The starting design was a 115-residue nanobody set against the strands and adjoining loops of a DUF317 domain-containing protein from Micromonosporaceae. All structures and binding changes described here were computed, and none was checked by experiment.

Target sequence: MGSDAPVTPTPRVAAYVQALLARYPDLTTEAGEDSPWSAGPLINEARGPLVYFPMVWSRCEETSEWAAHLAKEHGLNCYDPQWNQLRTPFRESWRFKLTSARGRPFQDPDADLIRRVLVRLSPDNCYAVLTRADDWYVRVGYGEQAGARAGWYALERRDGVLDQHFRTELTDVEEVVRAFVGFMEGAPPSPLRHRGGGLRA

Starting nanobody: EVQLVESGGGLVQAGESLRLSCAASGSFFMFDVMGWYRQPPGKQREGVAAIINLDKIKYAESVKGRFAISKANAKNTVYLQMNSLRPEDTAVYYCKVEKYKKSYWGQGTQVTVSS

Here is the predicted structure of the unmutated complex.
């Protein structure tokens, strides 16, 4: 029951909603039948400084990236509840990029986001990669589809100075999180075991 | 031990589109490079498009804006969407993957673009 009563959207939010509708017509119109929205009229989802616009699943990724970019142009923050994270537009300048099999990419993630991505690994979302801008990386595969034992993580790292690849298998996702965070922060990762040999810290 | 099978080639008219597929056998999809190469008649094999480290995409200058590389992670498959085809795109197209400095090549699929 809380605060469902209408609150007039701010002029900035109202302008943003109009810009969204200029690209994808409202569900209340004939043209809106093909729009990505799942609720309409879209302006009714705007309250004060906030707008929530649910979308059909099949259109969500492409539309959400565009909508976040448009929000930045209107001086608005975009919150991504799936990842519990403020969404920022992609920049040309970044130090780290985090990608996964099924998720969208993130630039310069914090430790919390890294953990949230890694705990979602599954047979259907079987890898994640944290790449430094100079193509050094740490990456992880989950399960047999990624060449590990079922329920295991195959952790890999590229040492670009020596152009060597290191691989070990782990059962604890928190060890994978520490390796990713350590790589990003420049600290040595936890000791990795190479297949056919080991590494020591 | 990794086998690659290309499909989707054929004969088309200039300006038309084709989509190539490359299915990889094996239990490990974490390749370092996944890409497409082509060999035009009487010429050396040349790179067309690649996905590097499951993320970075590179294209040959001659195909930028017309071709798009993509992958289907759950199917161990890489695709090449070829739009606005020209006669000079005529070639045998090969899929290539790399893991730990070892390369695996497909058998090739012929693409012929008539004017």
């Amino acid at each position: 029951m809380g605060s469902d009563a209408p609150v007039t959207p701010t002029p900035r939010v109202a302008a943003y909603v109009q810009a969204l509708l200029a690209r994808y017509p409202d569900l209340t119109t004939e043209a809106g039948e093909d729009s990505p929205w799942s609720a309409g009229p879209l302006i009714n989802e705007a309250r004060g400084p906030l707008v929530y616009f649910p979308m059909v699943w099949s259109r969500c990724e492409e539309t959400s990236e565009w909508a976040a970019h448009l929000a930045k142009e209107h001086g608005l923050n975009c919150y991504d509840p799936q990842w519990n994270q403020l969404r920022t537009p992609f920049r040309e300048s970044w130090r780290f990029k985090l990608t996964s099999a099924r998720g969208r990419p993130f630039q310069d993630p914090d430790a919390d986001l890294i953990r949230r991505v890694l705990v979602r690994l599954s047979p259907d979302n079987c890898y994640a990669v944290l790449t430094r801008a100079d193509d050094w990386y740490v990456r992880v595969g989950y399960g047999e589809q990624a060449g590990a034992r079922a329920g295991w993580y195959a952790l890999e790292r590229r040492d670009g100075v020596l152009d060597q690849h290191f691989r070990t298998e782990l059962t604890d996702v928190e060890e994978v999180v520490r390796a990713f965070v350590g790589f990003m922060e420049g600290a040595p990762p936890s000791p990795l075991r190479h297949r056919g040999g080991g590494l020591r810290a | 031990e990794v086998q690659l099978v290309e499909s989707g080639g054929g004969l088309v008219q200039a300006g038309e589109s084709l989509r190539l597929s490359c299915a990889a056998s094996g239990s490990f999809f974490m390749f370092d490079v996944m890409g497409w190469y082509r060999q035009p008649p009487g010429k050396q094999r040349e790179g067309v498009a690649a996905i590097i480290n499951l993320d970075k995409i590179k294209y040959a200058e001659s195909v930028k804006g017309r071709f798009a590389i993509s992958k289907a992670n759950a199917k161990n498959t890489v695709y090449l969407q070829m739009n606005s085809l020209r006669p000079e795109d005529t070639a045998v197209y090969y899929c290539k993957v790399e893991k730990y400095k070892k390369s695996y090549w497909g058998q090739g699929t012929q693409v012929t673009v008539s004017s």

Residues are numbered sequentially along each chain, not by an antibody scheme. In CDR1, Met30 lay among the target's Tyr127, Arg139, Val140, Gly141 and Ala146, while Asp32 formed a salt bridge with that arginine. In CDR2, Asn53 hydrogen-bonded to target Thr131 and Arg139, Leu54 rested against target Tyr127 and Val129, and Asp55 and Lys56 paired with target Lys97 and Asp135, respectively. Framework residues Lys71 and Asn73 hydrogen-bonded to target Tyr127. In CDR3, Lys99 and Tyr100 engaged target Glu156, and Lys101 paired with target Asp163.

## Candidate 1: F31N

F31N was predicted to diminish binding sharply, so the starting design remained the parent sequence. Phe31 had only grazed target Arg139, yet with asparagine there the nanobody could not be placed reliably. So slight a contact does not explain the loss; a large aromatic side chain may instead help shape CDR1.

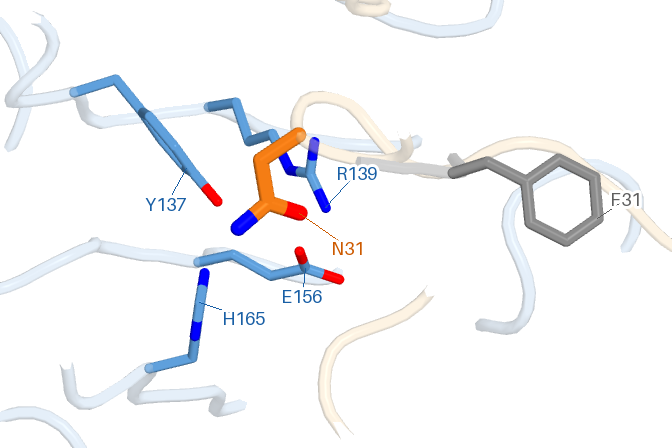
F31N laid onto the parent pose, with the old side chain gray, the new one orange, and target Tyr137, Arg139, Glu156 and His165 blue. Dashes in these pictures mark polar contacts in a single prediction; the text goes by what most predictions agree on, which may be fewer bonds.

## Candidate 2: F28Y+L54G+K56R

F28Y+L54G+K56R ranked far lower than the parent sequence and was dropped. In the parent, Phe28 skimmed the target's Gln145–Gly147 loop, Leu54 covered target Tyr127 and Val129, and Lys56 paired with target Asp135. The candidate gave no trustworthy pose. Glycine removes a hydrophobic contact and loosens the backbone, but its effect was not separated from the others.

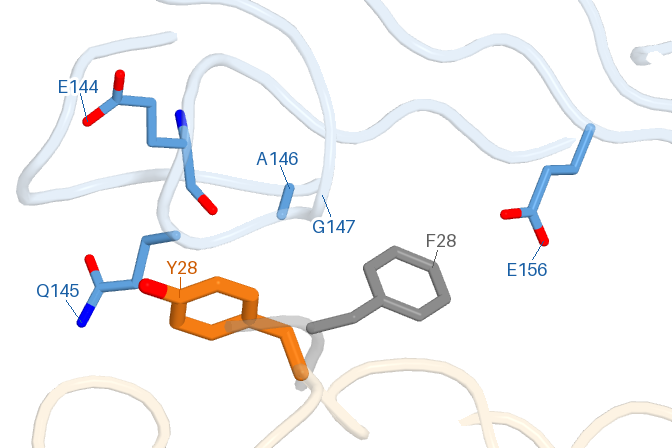
F28Y laid onto the parent pose, near target Glu144, Gln145, Ala146 and Gly147.

## Candidate 3: M30F+L54G+K99Y

The combination M30F+L54G+K99Y was computed to be unfavorable and was not kept. Its placement was uncertain. A rigid ring may fit poorly where flexible Met30 lay between target Tyr127 and Arg139, glycine cannot replace the leucine's packing, and tyrosine cannot form the salt bridge to target Glu156. Any of these could have contributed.

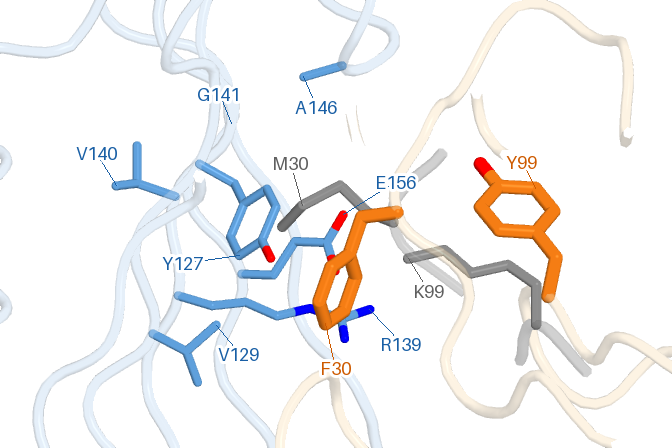
M30F and K99Y laid onto the parent pose, with target residues including Tyr127, Arg139, Ala146 and Glu156.

## Candidate 4: F29V+N53E+Y100H

With F29V+N53E+Y100H, the nanobody was predicted to bind much worse, and the parent sequence stood. Phe29 had lightly touched target Gln145, Asn53 had hydrogen-bonded to target Thr131 and Arg139, and Tyr100 had met target Glu156 and His165. No dependable pose emerged. Glutamate might have brought an unwelcome charge near target Asp135, although all three CDRs changed at once.

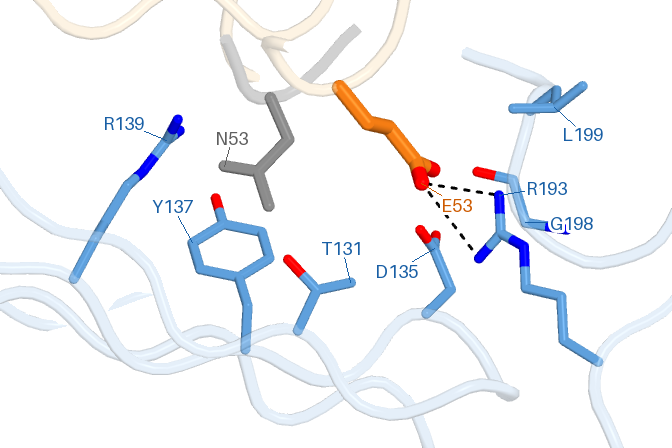
N53E with target residues including Thr131, Asp135, Tyr137 and Arg139.

## Candidate 5: F28Y

F28Y alone ranked far lower and was set aside. It added just a hydroxyl to a ring in marginal contact with target Gln145, Ala146 and Gly147, yet the complex became poorly defined. The contacts do not say why. The result did show that candidate 2 could have fallen even without its CDR2 mutations.

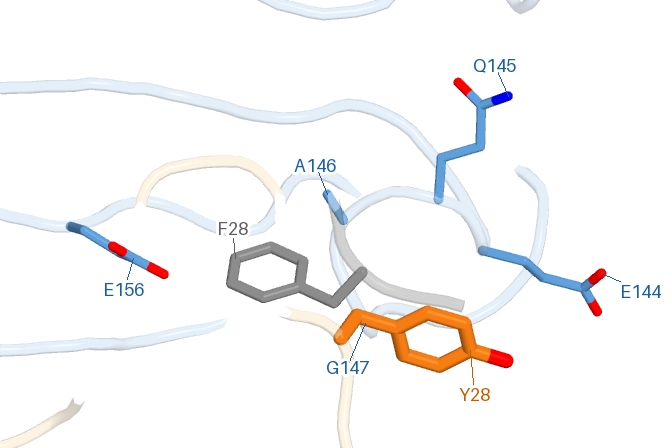
F28Y beside target Glu144, Gln145, Ala146, Gly147 and Glu156.

## Candidate 6: S27T

S27T was computed to be strongly unfavorable, leaving the parent sequence unchanged. Ser27 had sat at the rim, just within reach of target Glu144 and Gln145, and the threonine version had no reliable placement. Its branched side chain may have altered the loop's shape in this sequence, but the contacts offer no explanation.

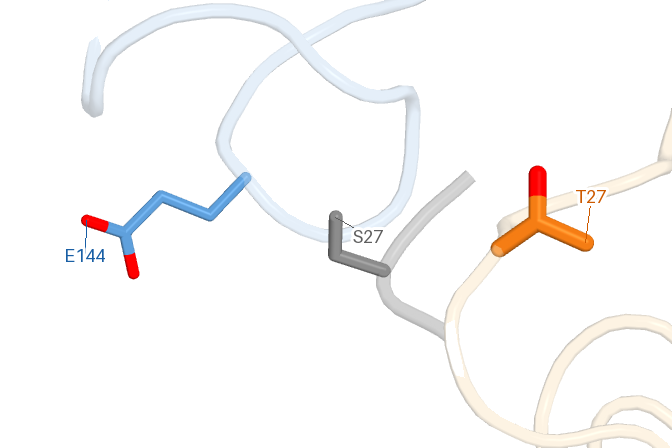
S27T laid onto the parent pose, next to target Glu144.

## Candidate 7: Y100G

Y100G ranked about level with the parent sequence and was not adopted. Glycine gave up the tyrosine's hydrogen bond to target Glu156 and its packing against target His165, and the nanobody shifted. Its Tyr37 and Ile52 now met target Trp57 and Glu61, while its Asn73 left target Ala101 and its Asp32 approached the like charge of target Glu156. The new packing may have offset the losses, so the tie need not mean that the tyrosine contributed nothing.

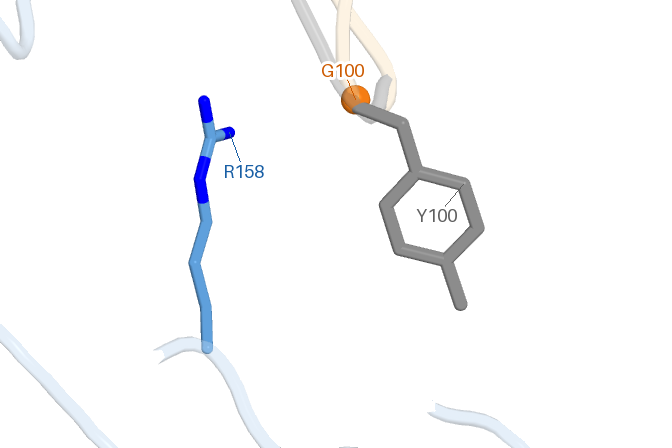
Y100G near target Arg158, with the parent nanobody laid onto the new pose.

## Candidate 8: N53L

N53L was predicted to diminish binding and was discarded. Asn53 had leaned against target Tyr137 while hydrogen-bonding to target Thr131 and Arg139. Leucine is similar in size but its side chain cannot make those bonds, which suggests that polarity matters here. The modelled complex was too uncertain to show what leucine did instead.

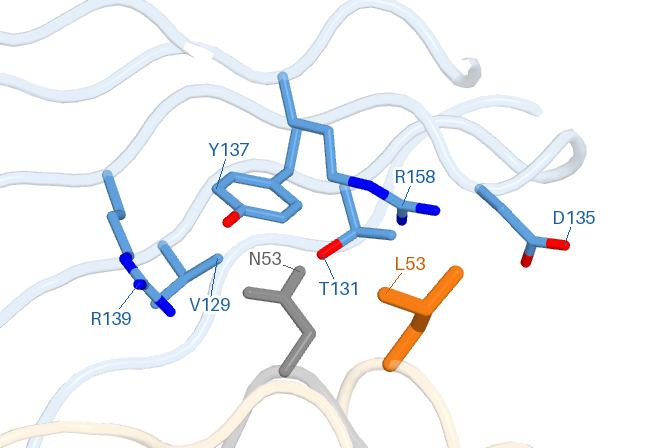
N53L among target Val129, Thr131, Asp135, Tyr137, Arg139 and Arg158.

## Candidate 9: F31W

F31W was predicted to boost binding, and this candidate became the parent sequence. Where phenylalanine had scarcely reached target Arg139, Trp31 hydrogen-bonded to it through the backbone. Because the bond did not involve the ring, the larger aromatic probably helped by settling CDR1, consistent with the poor showing of asparagine.

The gain came despite apparent costs. The nanobody's Asp32 moved near target Glu156, its Leu54 lost touch with target Val129, and its Asn73 let go of target Ala101.

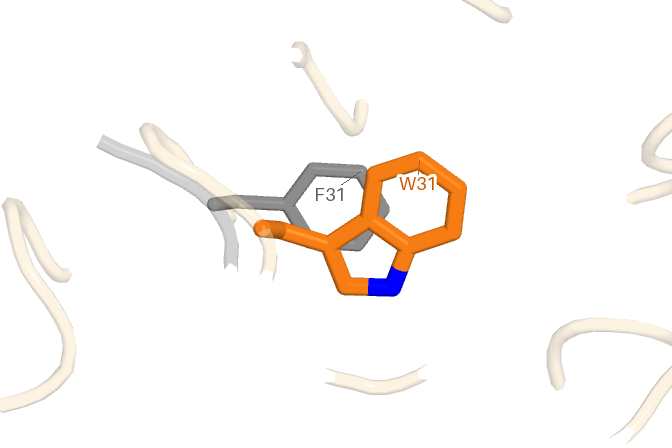
F31W, with no target residue close enough to be drawn.

## Candidate 10: S27T

Added to the Trp31 parent, S27T again ranked far lower and was left out. Ser27 still made only glancing contact with target Glu144 and Gln145, and threonine again left the pose unresolved. Trp31 was thus not enough to make this small mutation tolerable.

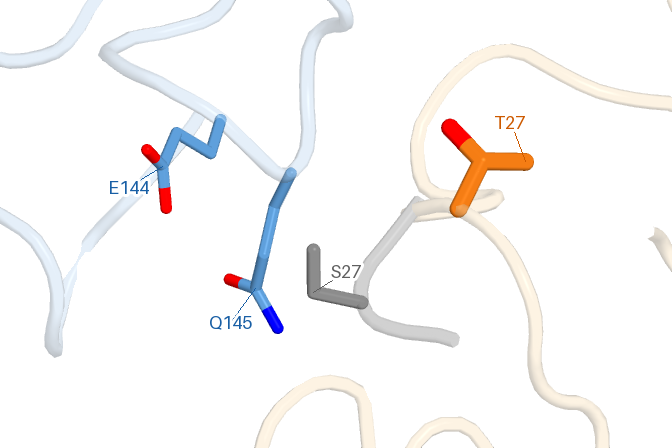
S27T laid onto the parent pose, beside target Glu144 and Gln145.

## Candidate 11: F29I+D32K+D55N

The F29I+D32K+D55N candidate was predicted to bind far worse and was rejected. In the Trp31 parent, Phe29 lay against target Tyr127 and Gln145 and shared a backbone hydrogen bond with the latter. The nanobody's Asp32 and Asp55 formed salt bridges with target Arg139 and Lys97.

No credible pose was found for the candidate. Lysine would set a positive charge against the arginine, and asparagine would remove the charge facing the target's lysine. Both are plausible costs, but neither was tested alone.

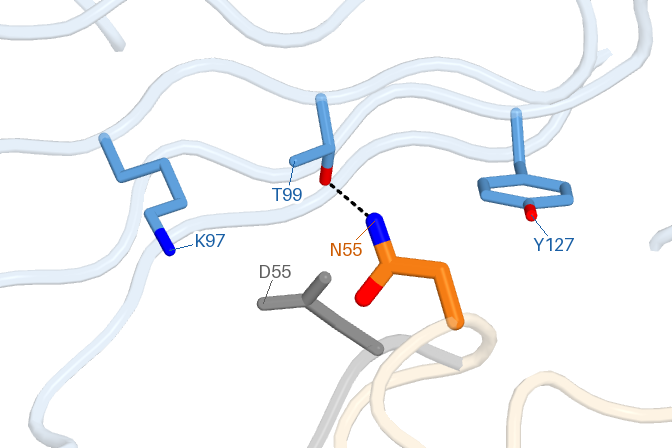
D55N with target Lys97, Thr99 and Tyr127.

## Candidate 12: F28Y

In the Trp31 parent, F28Y was once more computed to be highly unfavorable and was not retained. Phe28 now rested against target Ala146 and Gly147, whereas the tyrosine version could not be positioned with any certainty. The contacts again did not reveal why a hydroxyl mattered so much.

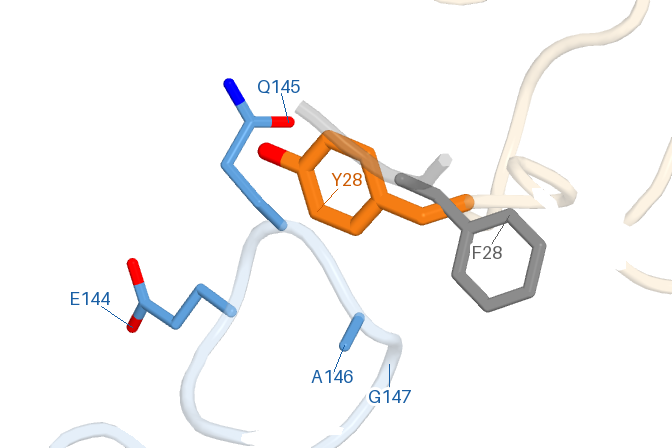
F28Y alongside target Glu144, Gln145, Ala146 and Gly147.

## Candidate 13: Y100T

Y100T was predicted to diminish binding greatly, so the parent sequence stayed. Tyr100 had been lying against target His165, and with threonine the complex had no settled arrangement. Loss of the ring is an incomplete explanation, since glycine had been tolerated here, albeit in the starting design and with a shifted pose.

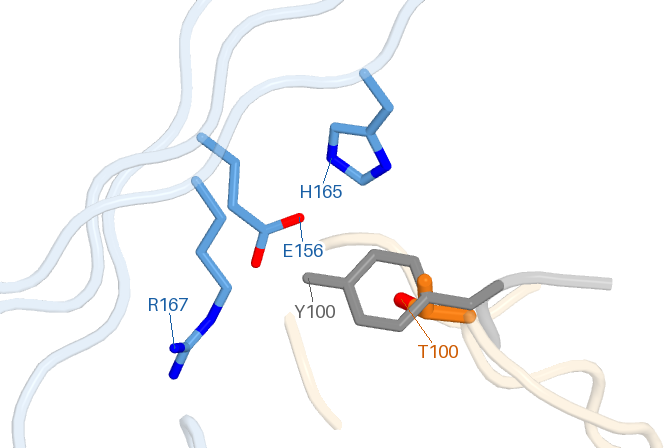
Y100T laid onto the parent pose, near target Glu156, His165 and Arg167.

## Candidate 14: Y100D

Y100D ranked higher and joined F31W in the parent sequence. The ring's contact with target His165 gave way to a salt bridge between Asp100 and target Arg158. The aspartate also sat near the negative charge of target Glu156, but the attraction apparently outweighed that repulsion. Neither glycine nor threonine could offer such a charge pair, which may be why neither had brought a gain.

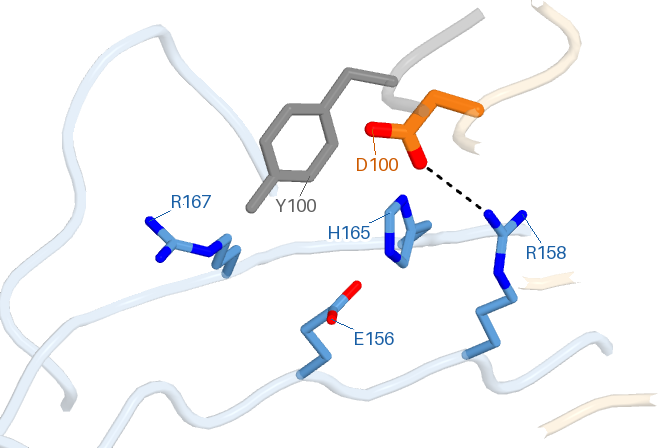
Y100D with target Glu156, Arg158, His165 and Arg167.

## Candidate 15: S27T+F28Y+F29Q

Together, S27T+F28Y+F29Q were computed to be favorable, and all three were carried forward. Thr27 stayed at the fringe by target Glu144 and Gln145, and Tyr28 lay against target Ala146 and Gly147 as phenylalanine had. Gln29 kept the backbone hydrogen bond to target Gln145 and added packing against it. Elsewhere, the nanobody's Leu54 regained target Val129 and its Asp32 moved clear of target Glu156, while its Met30 and Asn73 lost hydrogen bonds to target Gln145.

S27T and F28Y had each ranked far lower alone in both earlier parents. Flexible, polar Gln29 may have let the loop accommodate them, or Asp100 may have steadied the complex enough to tolerate them. No candidate separated these possibilities, so the gain belongs to the group.

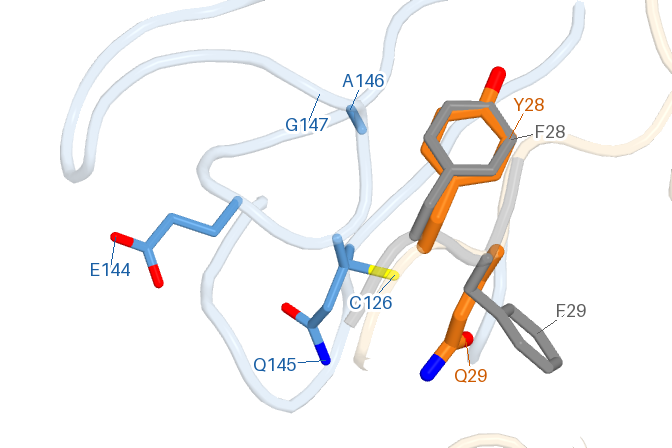
F28Y and F29Q with target Cys126, Glu144, Gln145, Ala146 and Gly147.

## Candidate 16: T27I+W31F+K99S

The nanobody carrying T27I+W31F+K99S was predicted to bind much worse, and the parent sequence was retained. Neither Ile27 nor Ser99 kept a lasting contact with the target. Serine removed the salt bridge to target Glu156, though it also relieved a like-charge approach to target Arg139.

Phe31 preserved the backbone hydrogen bond to target Arg139, showing that this bond did not require tryptophan. The nanobody's Met30 lost its own backbone bond to that arginine while gaining contact with target Val140, and its Gln29 reached target Cys126. The lost salt bridge and smaller ring are reasonable suspects, but the mutations' shares are unknown.

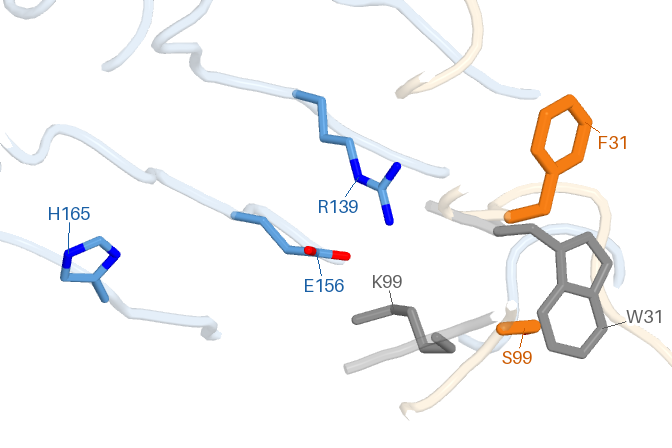
K99S and W31F with target Arg139, Glu156 and His165.

## The final design and what the target favors

The best design was candidate 15, which carried S27T+F28Y+F29Q+F31W+Y100D. It ranked far higher than the starting design, and its interface was modelled with confidence.

Final nanobody: EVQLVESGGGLVQAGESLRLSCAASGTYQMWDVMGWYRQPPGKQREGVAAIINLDKIKYAESVKGRFAISKANAKNTVYLQMNSLRPEDTAVYYCKVEKDKKSYWGQGTQVTVSS

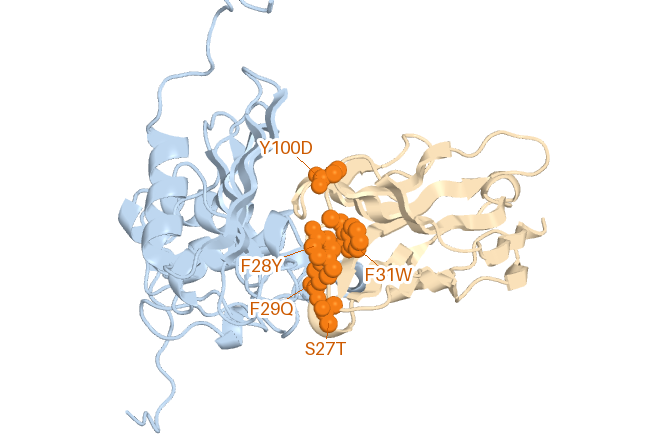
The whole final complex, with the target pale blue, the nanobody pale orange and the side chains that differ from the start as orange spheres.

The predictions favored a binder built around target Arg139. The nanobody met it with backbone hydrogen bonds from Met30 and Trp31, a negative charge at Asp32 and a small polar amide at Asn53. Beside these, hydrophobic Met30 and Leu54 covered the patch around target Tyr127, while Tyr28 and Gln29 followed the target's Gln145–Gly147 loop. Complementary charges surrounded this center, with binder Asp55, Lys56, Lys99 and Asp100 facing target Lys97, Asp135, Glu156 and Arg158, respectively.

Single mutations gave the clearest support for a large aromatic at binder position 31, a hydrogen-bonding side chain at 53 and an acid at 100. They argued against asparagine, leucine and threonine at those respective positions. Removing Leu54, replacing Met30 or breaking the salt bridges was also disfavored, though only within combinations. Thr27 and Tyr28 were favored only together and alongside Gln29 and Asp100, so the predictions support keeping that set intact and avoiding either mutation on its own.